Designing a nanobody against a Nostocales toxin-antitoxin repressor

This site poses a problem of mixed chemistry: hydrophobic side chains, mostly on helices, lie among acidic and basic ones, so a binder must cover the first while accommodating the second. The target was a cytotoxic translational repressor of a toxin-antitoxin stability system from Nostocales. All structures and outcomes here were computed, and none has been tested experimentally.

Target sequence: MSERYTLRIAKTAEKDLLDLRPKQYKQVVSKILSLQGHPRPQDYAALKGYQGGYRIDQGEYRILYTIDDDNKLVDVFRVGKRNDDEVYKNL

Starting nanobody: QVQLQESGGGLVQAGGSLRLSCVASGRISDLSAMVWFRQAPGKERKFVAAILLSSTKYAESVKGRFTISRDNAKNTVHLQMNSLKPEDTAVYYCHSLDVSSGKEYWGKGTQVTVSS

A model of the two together, with the target as the first chain:
Amino acid sequence: MSERYTLRIAKTAEKDLLDLRPKQYKQVVSKILSLQGHPRPQDYAALKGYQGGYRIDQGEYRILYTIDDDNKLVDVFRVGKRNDDEVYKNL
Amino acid sequence: QVQLQESGGGLVQAGGSLRLSCVASGRISDLSAMVWFRQAPGKERKFVAAILLSSTKYAESVKGRFTISRDNAKNTVHLQMNSLKPEDTAVYYCHSLDVSSGKEYWGKGTQVTVSS
């Protein structure tokens, strides 16, 4: 039984989402919403050198987020293409 | 199930201002971006502005002159249009993609005519 986490979207990720085409936007946001019930889905991975930071993928897109278990908070802070170094800048 | 209704269009002199409103008749998720498009006669529908949560995006041709805002409590999006030019003449459409259903919603449009 999992408890639901509060979802926050950082301004950087809001802007990333506004750049997506409608099909990709729908798919990416659906994956993001799933983090509220499952902050550690099967495809998650920890970010190297970023405490509490994780990544998941939706198609060609990578979603970067943090998990705060004490406050039951998931904070999505980047969305970008998996093969684009841009998604990792400013980490 | 959602219907979008634009209002606030009309005839205005160049340099003037108009405020467009788009009211949704059903629930739209906060994670569904709200978008304004416009279509001039004989032209393709073009992006004008979008808002998602606290972030906004503008077409270059309107940046600095138009401001999009959203009142989630009233299910309403506004487009404040200042320093209007004849090239802003178009039918303005409100649009949203509901992320829960995947359905696209379009309003009927409101005519903006800017005279010289």

Residues are numbered sequentially along each chain, without an antibody numbering scheme. At the start, the nanobody's CDR1 loop lay against the target's Tyr25, Val29 and Leu33. CDR2 covered the target's Ile9, Leu17 and Leu18 and made polar contacts with its Glu14 and Asp19, while CDR3 touched its Pro22, Tyr25 and Val29. Each trial mutated the current lead, the best design up to that point, and was compared with it.

Trial 1 put proline in place of Val99 in CDR3, and we would expect this variant to bind more strongly than the starting design. Valine had packed against the target's Tyr25 and Val29, whereas proline rested on Val29 and Leu33. Its ring may have steadied the loop while still offering a nonpolar surface. Pro99 was carried forward.

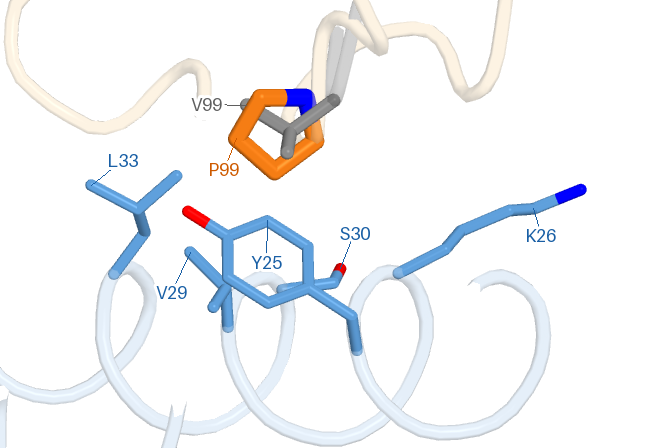
Proline in place of Val99 near the target's Tyr25, Val29 and Leu33, with the old side chain gray, the new one orange and target residues blue. Only one of the repeated predictions is pictured each time, with dashes for its possible hydrogen bonds; the text follows the consensus of the predictions, so the two can differ.

Trial 2 placed tryptophan at Thr56 and tyrosine at Lys57 in CDR2. Predicted target engagement fell far below the current lead's. Thr56 had only grazed the target's Leu18, but Lys57 had packed on it, hydrogen-bonded to its backbone and formed a salt bridge with the target's Asp19. The variant could not be placed reliably on the target. Lost charge pairing or added bulk could be responsible, and both mutations were dropped.

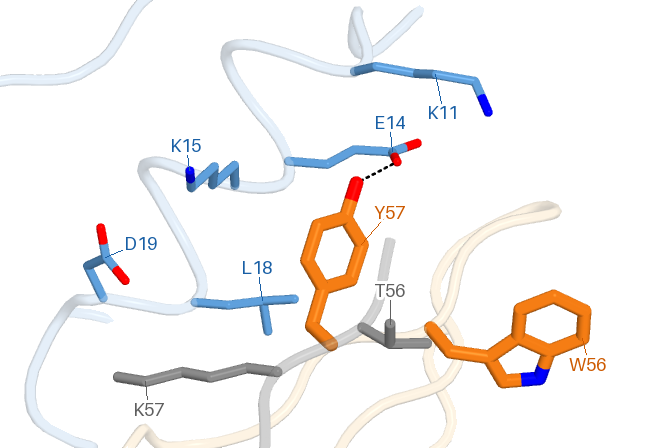
Tryptophan and tyrosine in place of Thr56 and Lys57, near the target's Leu18 and Asp19.

In trial 3, isoleucine in place of Leu31 in CDR1 was predicted to loosen the nanobody's grip. Both residues packed on the target's Val29 and Leu33 and made a backbone hydrogen bond to its Tyr25, so the contacts did not explain the loss. Leu31 stayed.

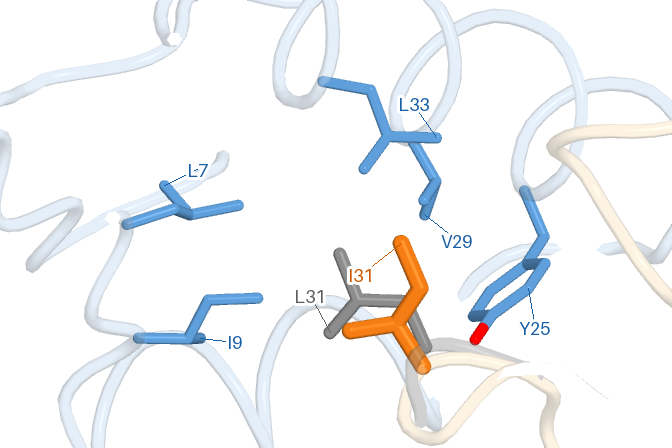
Isoleucine in place of Leu31, near the target's Tyr25, Val29 and Leu33.

Trial 4 used methionine in place of Gly102 in CDR3, and binding was expected to be stronger than the current lead's. Like glycine, methionine only brushed the target's Lys26. However, the nanobody's Lys103 gained a backbone hydrogen bond to Lys26, while its Leu97 stopped packing there. Replacing a flexible glycine may have settled the loop. Met102 was kept.

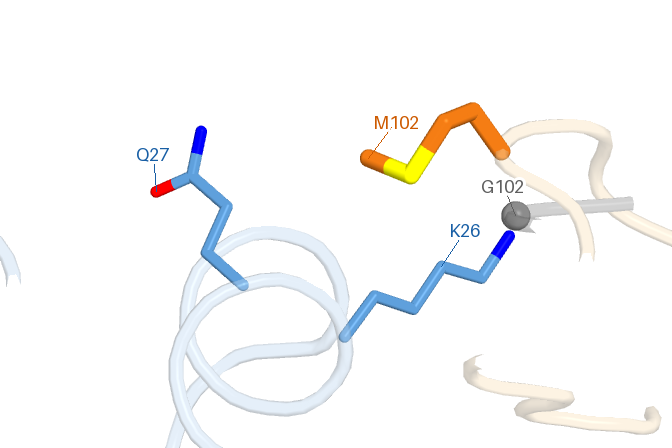
Methionine in place of Gly102, near the target's Lys26 and Gln27.

With threonine in place of Ser101 in CDR3, trial 5 showed reduced engagement in the prediction. Serine had been at the very edge of the target's Lys26, and threonine made no lasting contact. So small a difference hardly accounted for the result. Ser101 was retained.

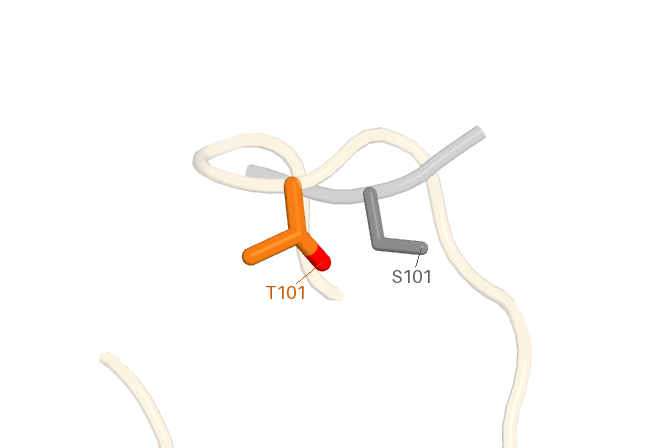
Threonine in place of Ser101, with no target residue close enough to be drawn.

Trial 6, arginine in place of Ser100 in CDR3, left the nanobody predicted to hold on about as tightly as before. Neither residue touched the target consistently, so the new charge apparently had no partner. The current lead was unchanged.

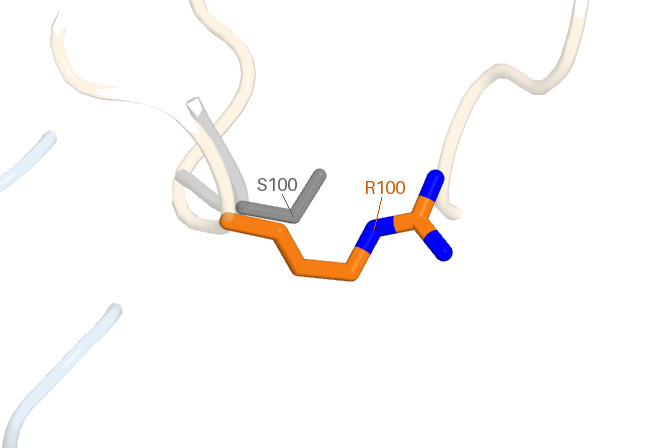
Arginine in place of Ser100, with no target residue near enough to show.

For trial 7, aspartate in place of Ser55 in CDR2, we would expect far weaker binding. Serine had hydrogen-bonded to the target's Glu14 through both backbone and side chain. Aspartate lost those bonds and brought a negative charge close to that glutamate. It gained a salt bridge with the target's Lys11 and packing on its Lys15, but these apparently could not compensate. Ser55 stayed.

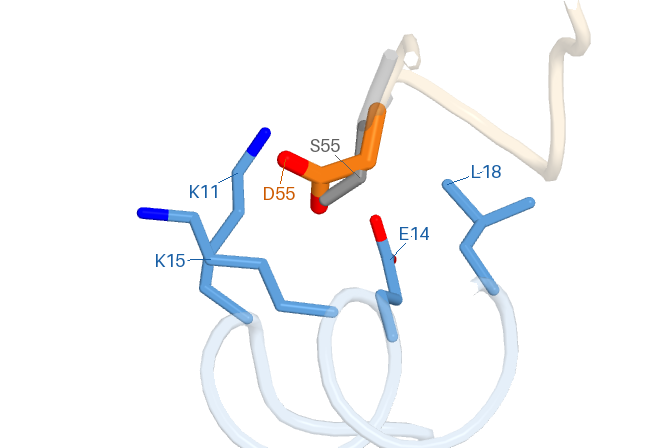
Aspartate in place of Ser55, near the target's Lys11, Glu14 and Lys15.

Trial 8 combined alanine in place of Leu31 with methionine in place of Lys57, and modelled engagement dropped sharply. No dependable binding pose emerged. Alanine offered little to replace leucine's packing on the target's Val29 and Leu33, and methionine could not reproduce lysine's salt bridge with its Asp19. Either loss could have mattered, and neither mutation was kept.

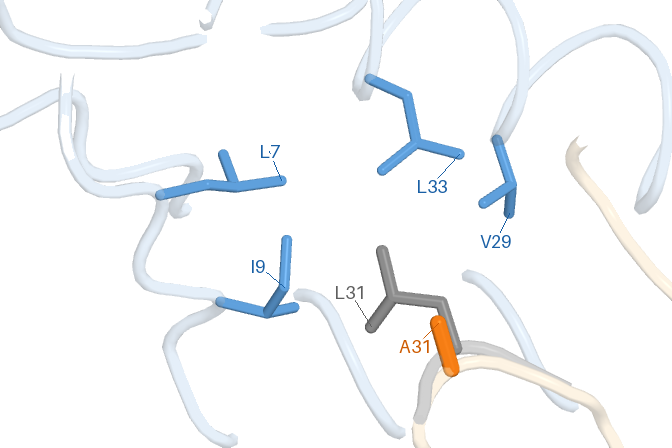
Alanine in place of Leu31, laid onto the earlier design's pose near the target's Val29 and Leu33.

In trial 9, leucine in place of Ala33 in CDR1 and serine in place of Lys103 in CDR3 left the predicted grip about the same. Leucine still packed on the target's Tyr25 but lacked alanine's backbone hydrogen bond to it, and position 103 lost its backbone bond to the target's Lys26. Meanwhile, Pro99 traded the target's Leu33 for Tyr25 and Lys26, and Met102 reached its Gln27. Gains and losses may have cancelled, and the pair was not adopted.

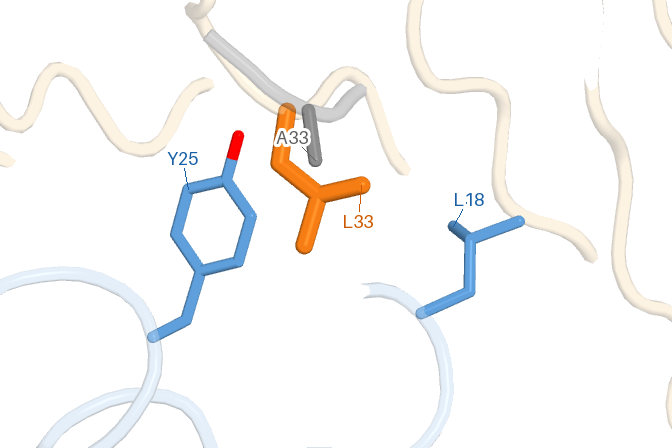
Leucine in place of Ala33, near the target's Leu18 and Tyr25.

Trial 10 introduced glutamate in place of Ala50 in CDR2, for which binding was expected to be much weaker. Alanine had scarcely reached the target's Leu18. Glutamate packed against it, probably an unfavorable setting for a charge. Lys57 also lost its packing on that leucine, and CDR3 lost contacts with the target's Leu33 and Lys26. Ala50 remained.

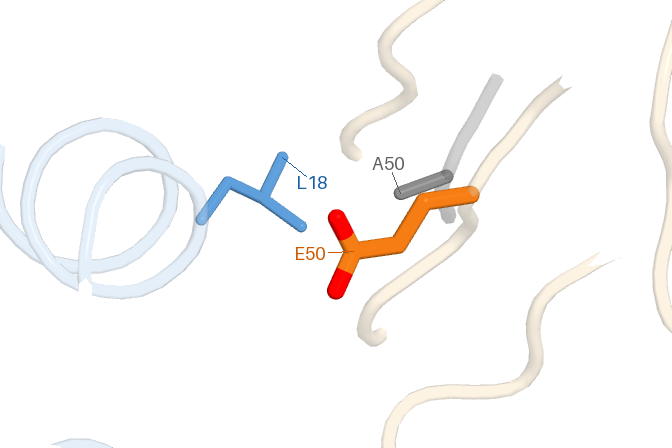
Glutamate in place of Ala50, beside the target's Leu18.

Proline in place of Leu97 in CDR3, trial 11, reduced predicted engagement. Proline kept leucine's packing on the target's Pro22 and Tyr25 and added Lys26, and other CDR3 residues gained packing on the target's Lys26 and Gln27. Lys103, though, lost its backbone hydrogen bond. The extra contacts did not explain the decline, which might reflect backbone strain from proline. Leu97 was retained.

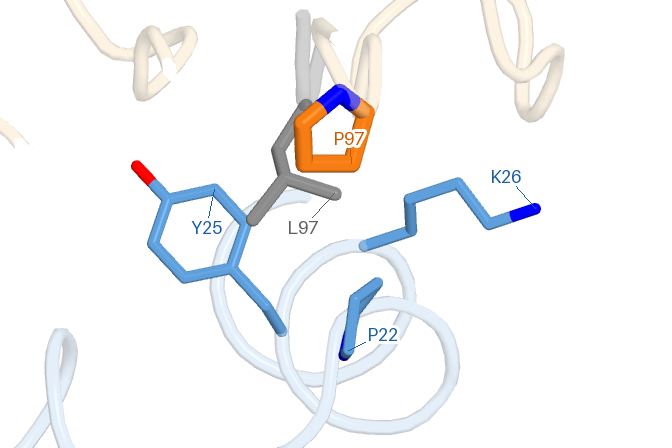
Proline in place of Leu97, near the target's Pro22, Tyr25 and Lys26.

Trial 12 put phenylalanine in place of Ala33, and the nanobody was predicted to hold on far less tightly. The ring packed on the target's Leu18 as well as Tyr25, but the backbone hydrogen bond to Tyr25 disappeared. Leu31 came off the target's Val29, Pro99 came off its Leu33, and Lys103 lost its bond to Lys26. Since leucine had been tolerated here alongside another mutation, the bulkier ring may have pushed the loops out of position. Ala33 stayed.

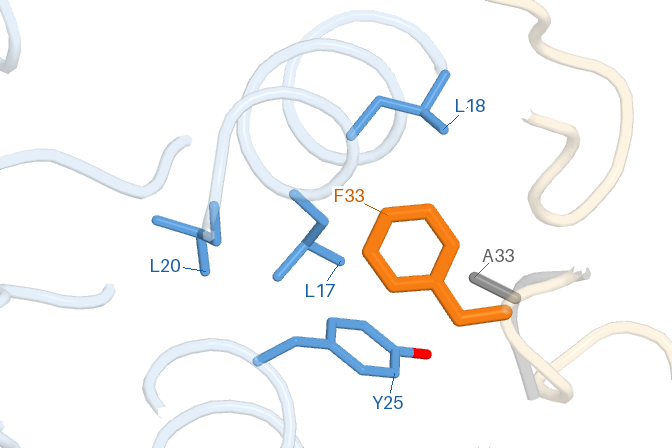
Phenylalanine in place of Ala33, near the target's Leu18 and Tyr25.

Trial 13 paired tyrosine in place of Leu31 with serine in place of Thr56, and we would expect stronger binding than the current lead's. Tyrosine kept the backbone bond to the target's Tyr25 and the packing on Leu33, and exchanged Val29 for the strand residues Leu7 and Ile9. Serine, like threonine, only grazed the target's Leu18. CDR3 gained packing on the target's Lys26 and Gln27, while losing its Leu33 contact and the bond from Lys103. The ring's reach across a hydrophobic patch was a plausible cause, but neither mutation was tested alone. Both were carried forward.

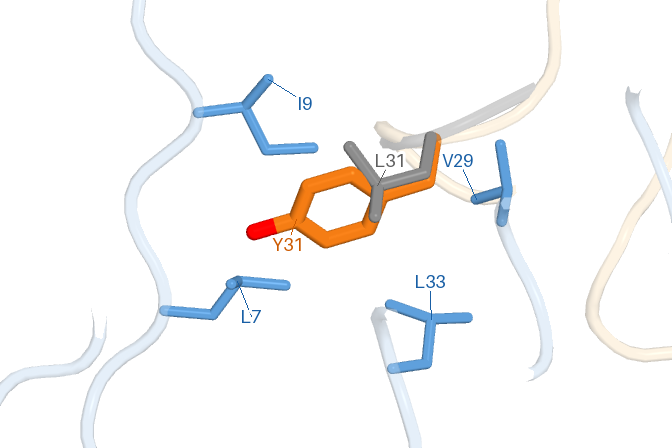
Tyrosine in place of Leu31, near the target's Leu7, Ile9, Val29 and Leu33.

In trial 14, aspartate in place of Pro99 greatly reduced computed engagement. Proline had been packing on the target's Lys26 and Val29. Aspartate lay against Val29 and Leu33, nonpolar neighbors poorly suited to a carboxylate. The nanobody's Leu52, Met102 and Glu104 also lost packing on the target's Glu14, Gln27 and Lys26, respectively. Pro99 remained.

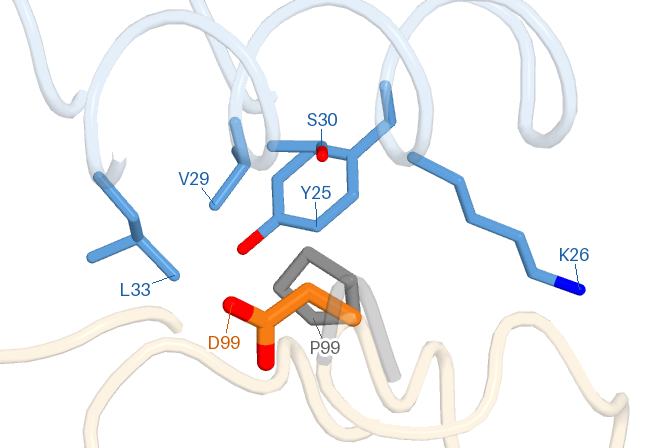
Aspartate in place of Pro99, near the target's Lys26, Val29 and Leu33.

Trial 15 tried isoleucine in place of Pro99, which was predicted to weaken the grip. Isoleucine matched proline's contacts with the target's Lys26 and Val29, yet Leu52, Met102 and Glu104 lost the same packing as with aspartate. Together with the original valine, this suggested that proline contributed loop shape as well as hydrophobic surface. It was kept.

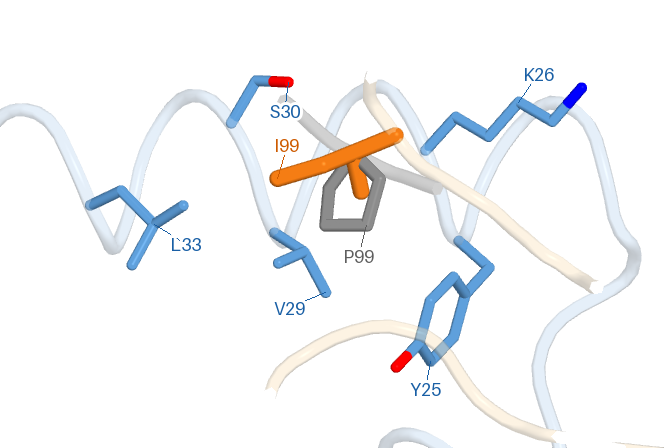
Isoleucine in place of Pro99, near the target's Lys26 and Val29.

Trial 16 combined isoleucine in place of Pro99 with glycine in place of Met102, and expected binding was far weaker than the current lead's. Methionine had by now been packing on the target's Lys26 and Gln27, with a backbone hydrogen bond to Lys26, which glycine only brushed. Isoleucine spread onto the target's Tyr25 and Leu33, and Tyr31 bonded to its Leu7 backbone, but Leu97 left the target's Pro22 and Tyr25 for Lys26. The steeper decline than with isoleucine alone supported a role for Met102. Both mutations were discarded.

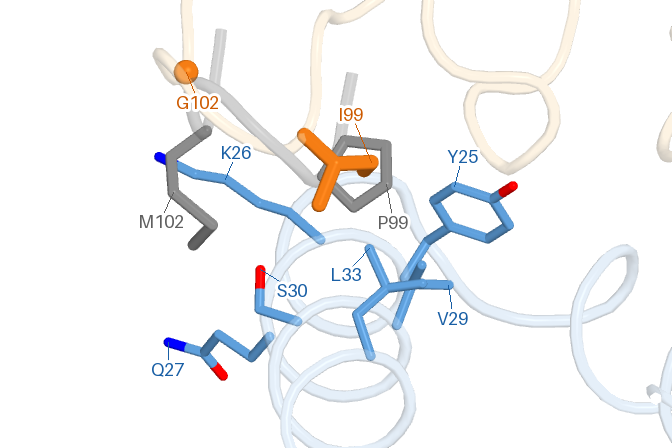
Isoleucine and glycine in place of Pro99 and Met102, near the target's Lys26, Gln27 and Val29.

With phenylalanine in place of Leu52 in CDR2, trial 17 gave predicted engagement comparable to the current lead's. The ring kept leucine's packing on the target's Glu14, Leu17, Leu18 and Tyr25 and added Ile9. This surface seemed to accept either hydrophobic residue, and Leu52 stayed.

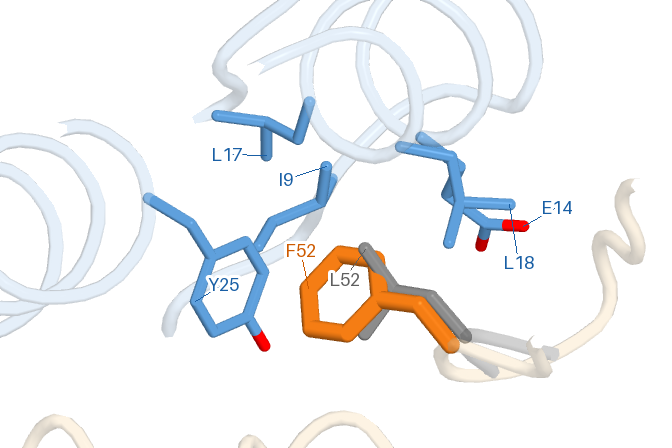
Phenylalanine in place of Leu52, near the target's Ile9, Glu14, Leu17, Leu18 and Tyr25.

The best design overall came from trial 13 and carried Tyr31, Ser56, Pro99 and Met102. It was predicted to bind far better than the starting nanobody, with a confidently modelled interface.

Final nanobody: QVQLQESGGGLVQAGGSLRLSCVASGRISDYSAMVWFRQAPGKERKFVAAILLSSSKYAESVKGRFTISRDNAKNTVHLQMNSLKPEDTAVYYCHSLDPSSMKEYWGKGTQVTVSS

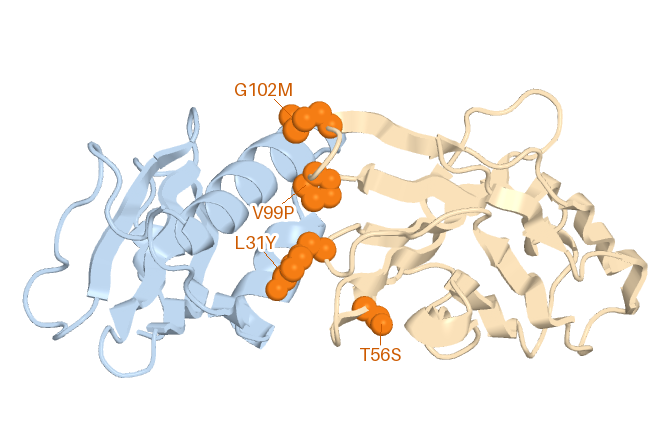
The final complex, with the target pale blue, the nanobody pale orange and side chains that differ from the start as orange spheres.

The predictions favored hydrophobic cover with precisely placed polar partners. In CDR1, that meant tyrosine at 31 (selected together with Ser56) over the target's Leu7, Ile9 and Leu33, and a small residue at 33, with both backbones bonding to its Tyr25. In CDR2, it meant leucine or phenylalanine at 52, Leu53 against the target's Ile9, neutral hydrogen-bonding serines at 54 and 55 for its Glu14, and a positive charge at 57 for its Asp19, although Lys57 was never mutated alone. In CDR3, Leu97 covered the target's Pro22 and Tyr25, proline was preferred at 99, and Met102 and Glu104 held its Lys26, the latter through a salt bridge. The predictions argued against acidic residues at nanobody positions 50, 55 and 99, phenylalanine at 33, isoleucine at 31, proline at 97, threonine at 101 and glycine at 102. Extra contacts often brought no predicted gain when existing hydrogen bonds were lost.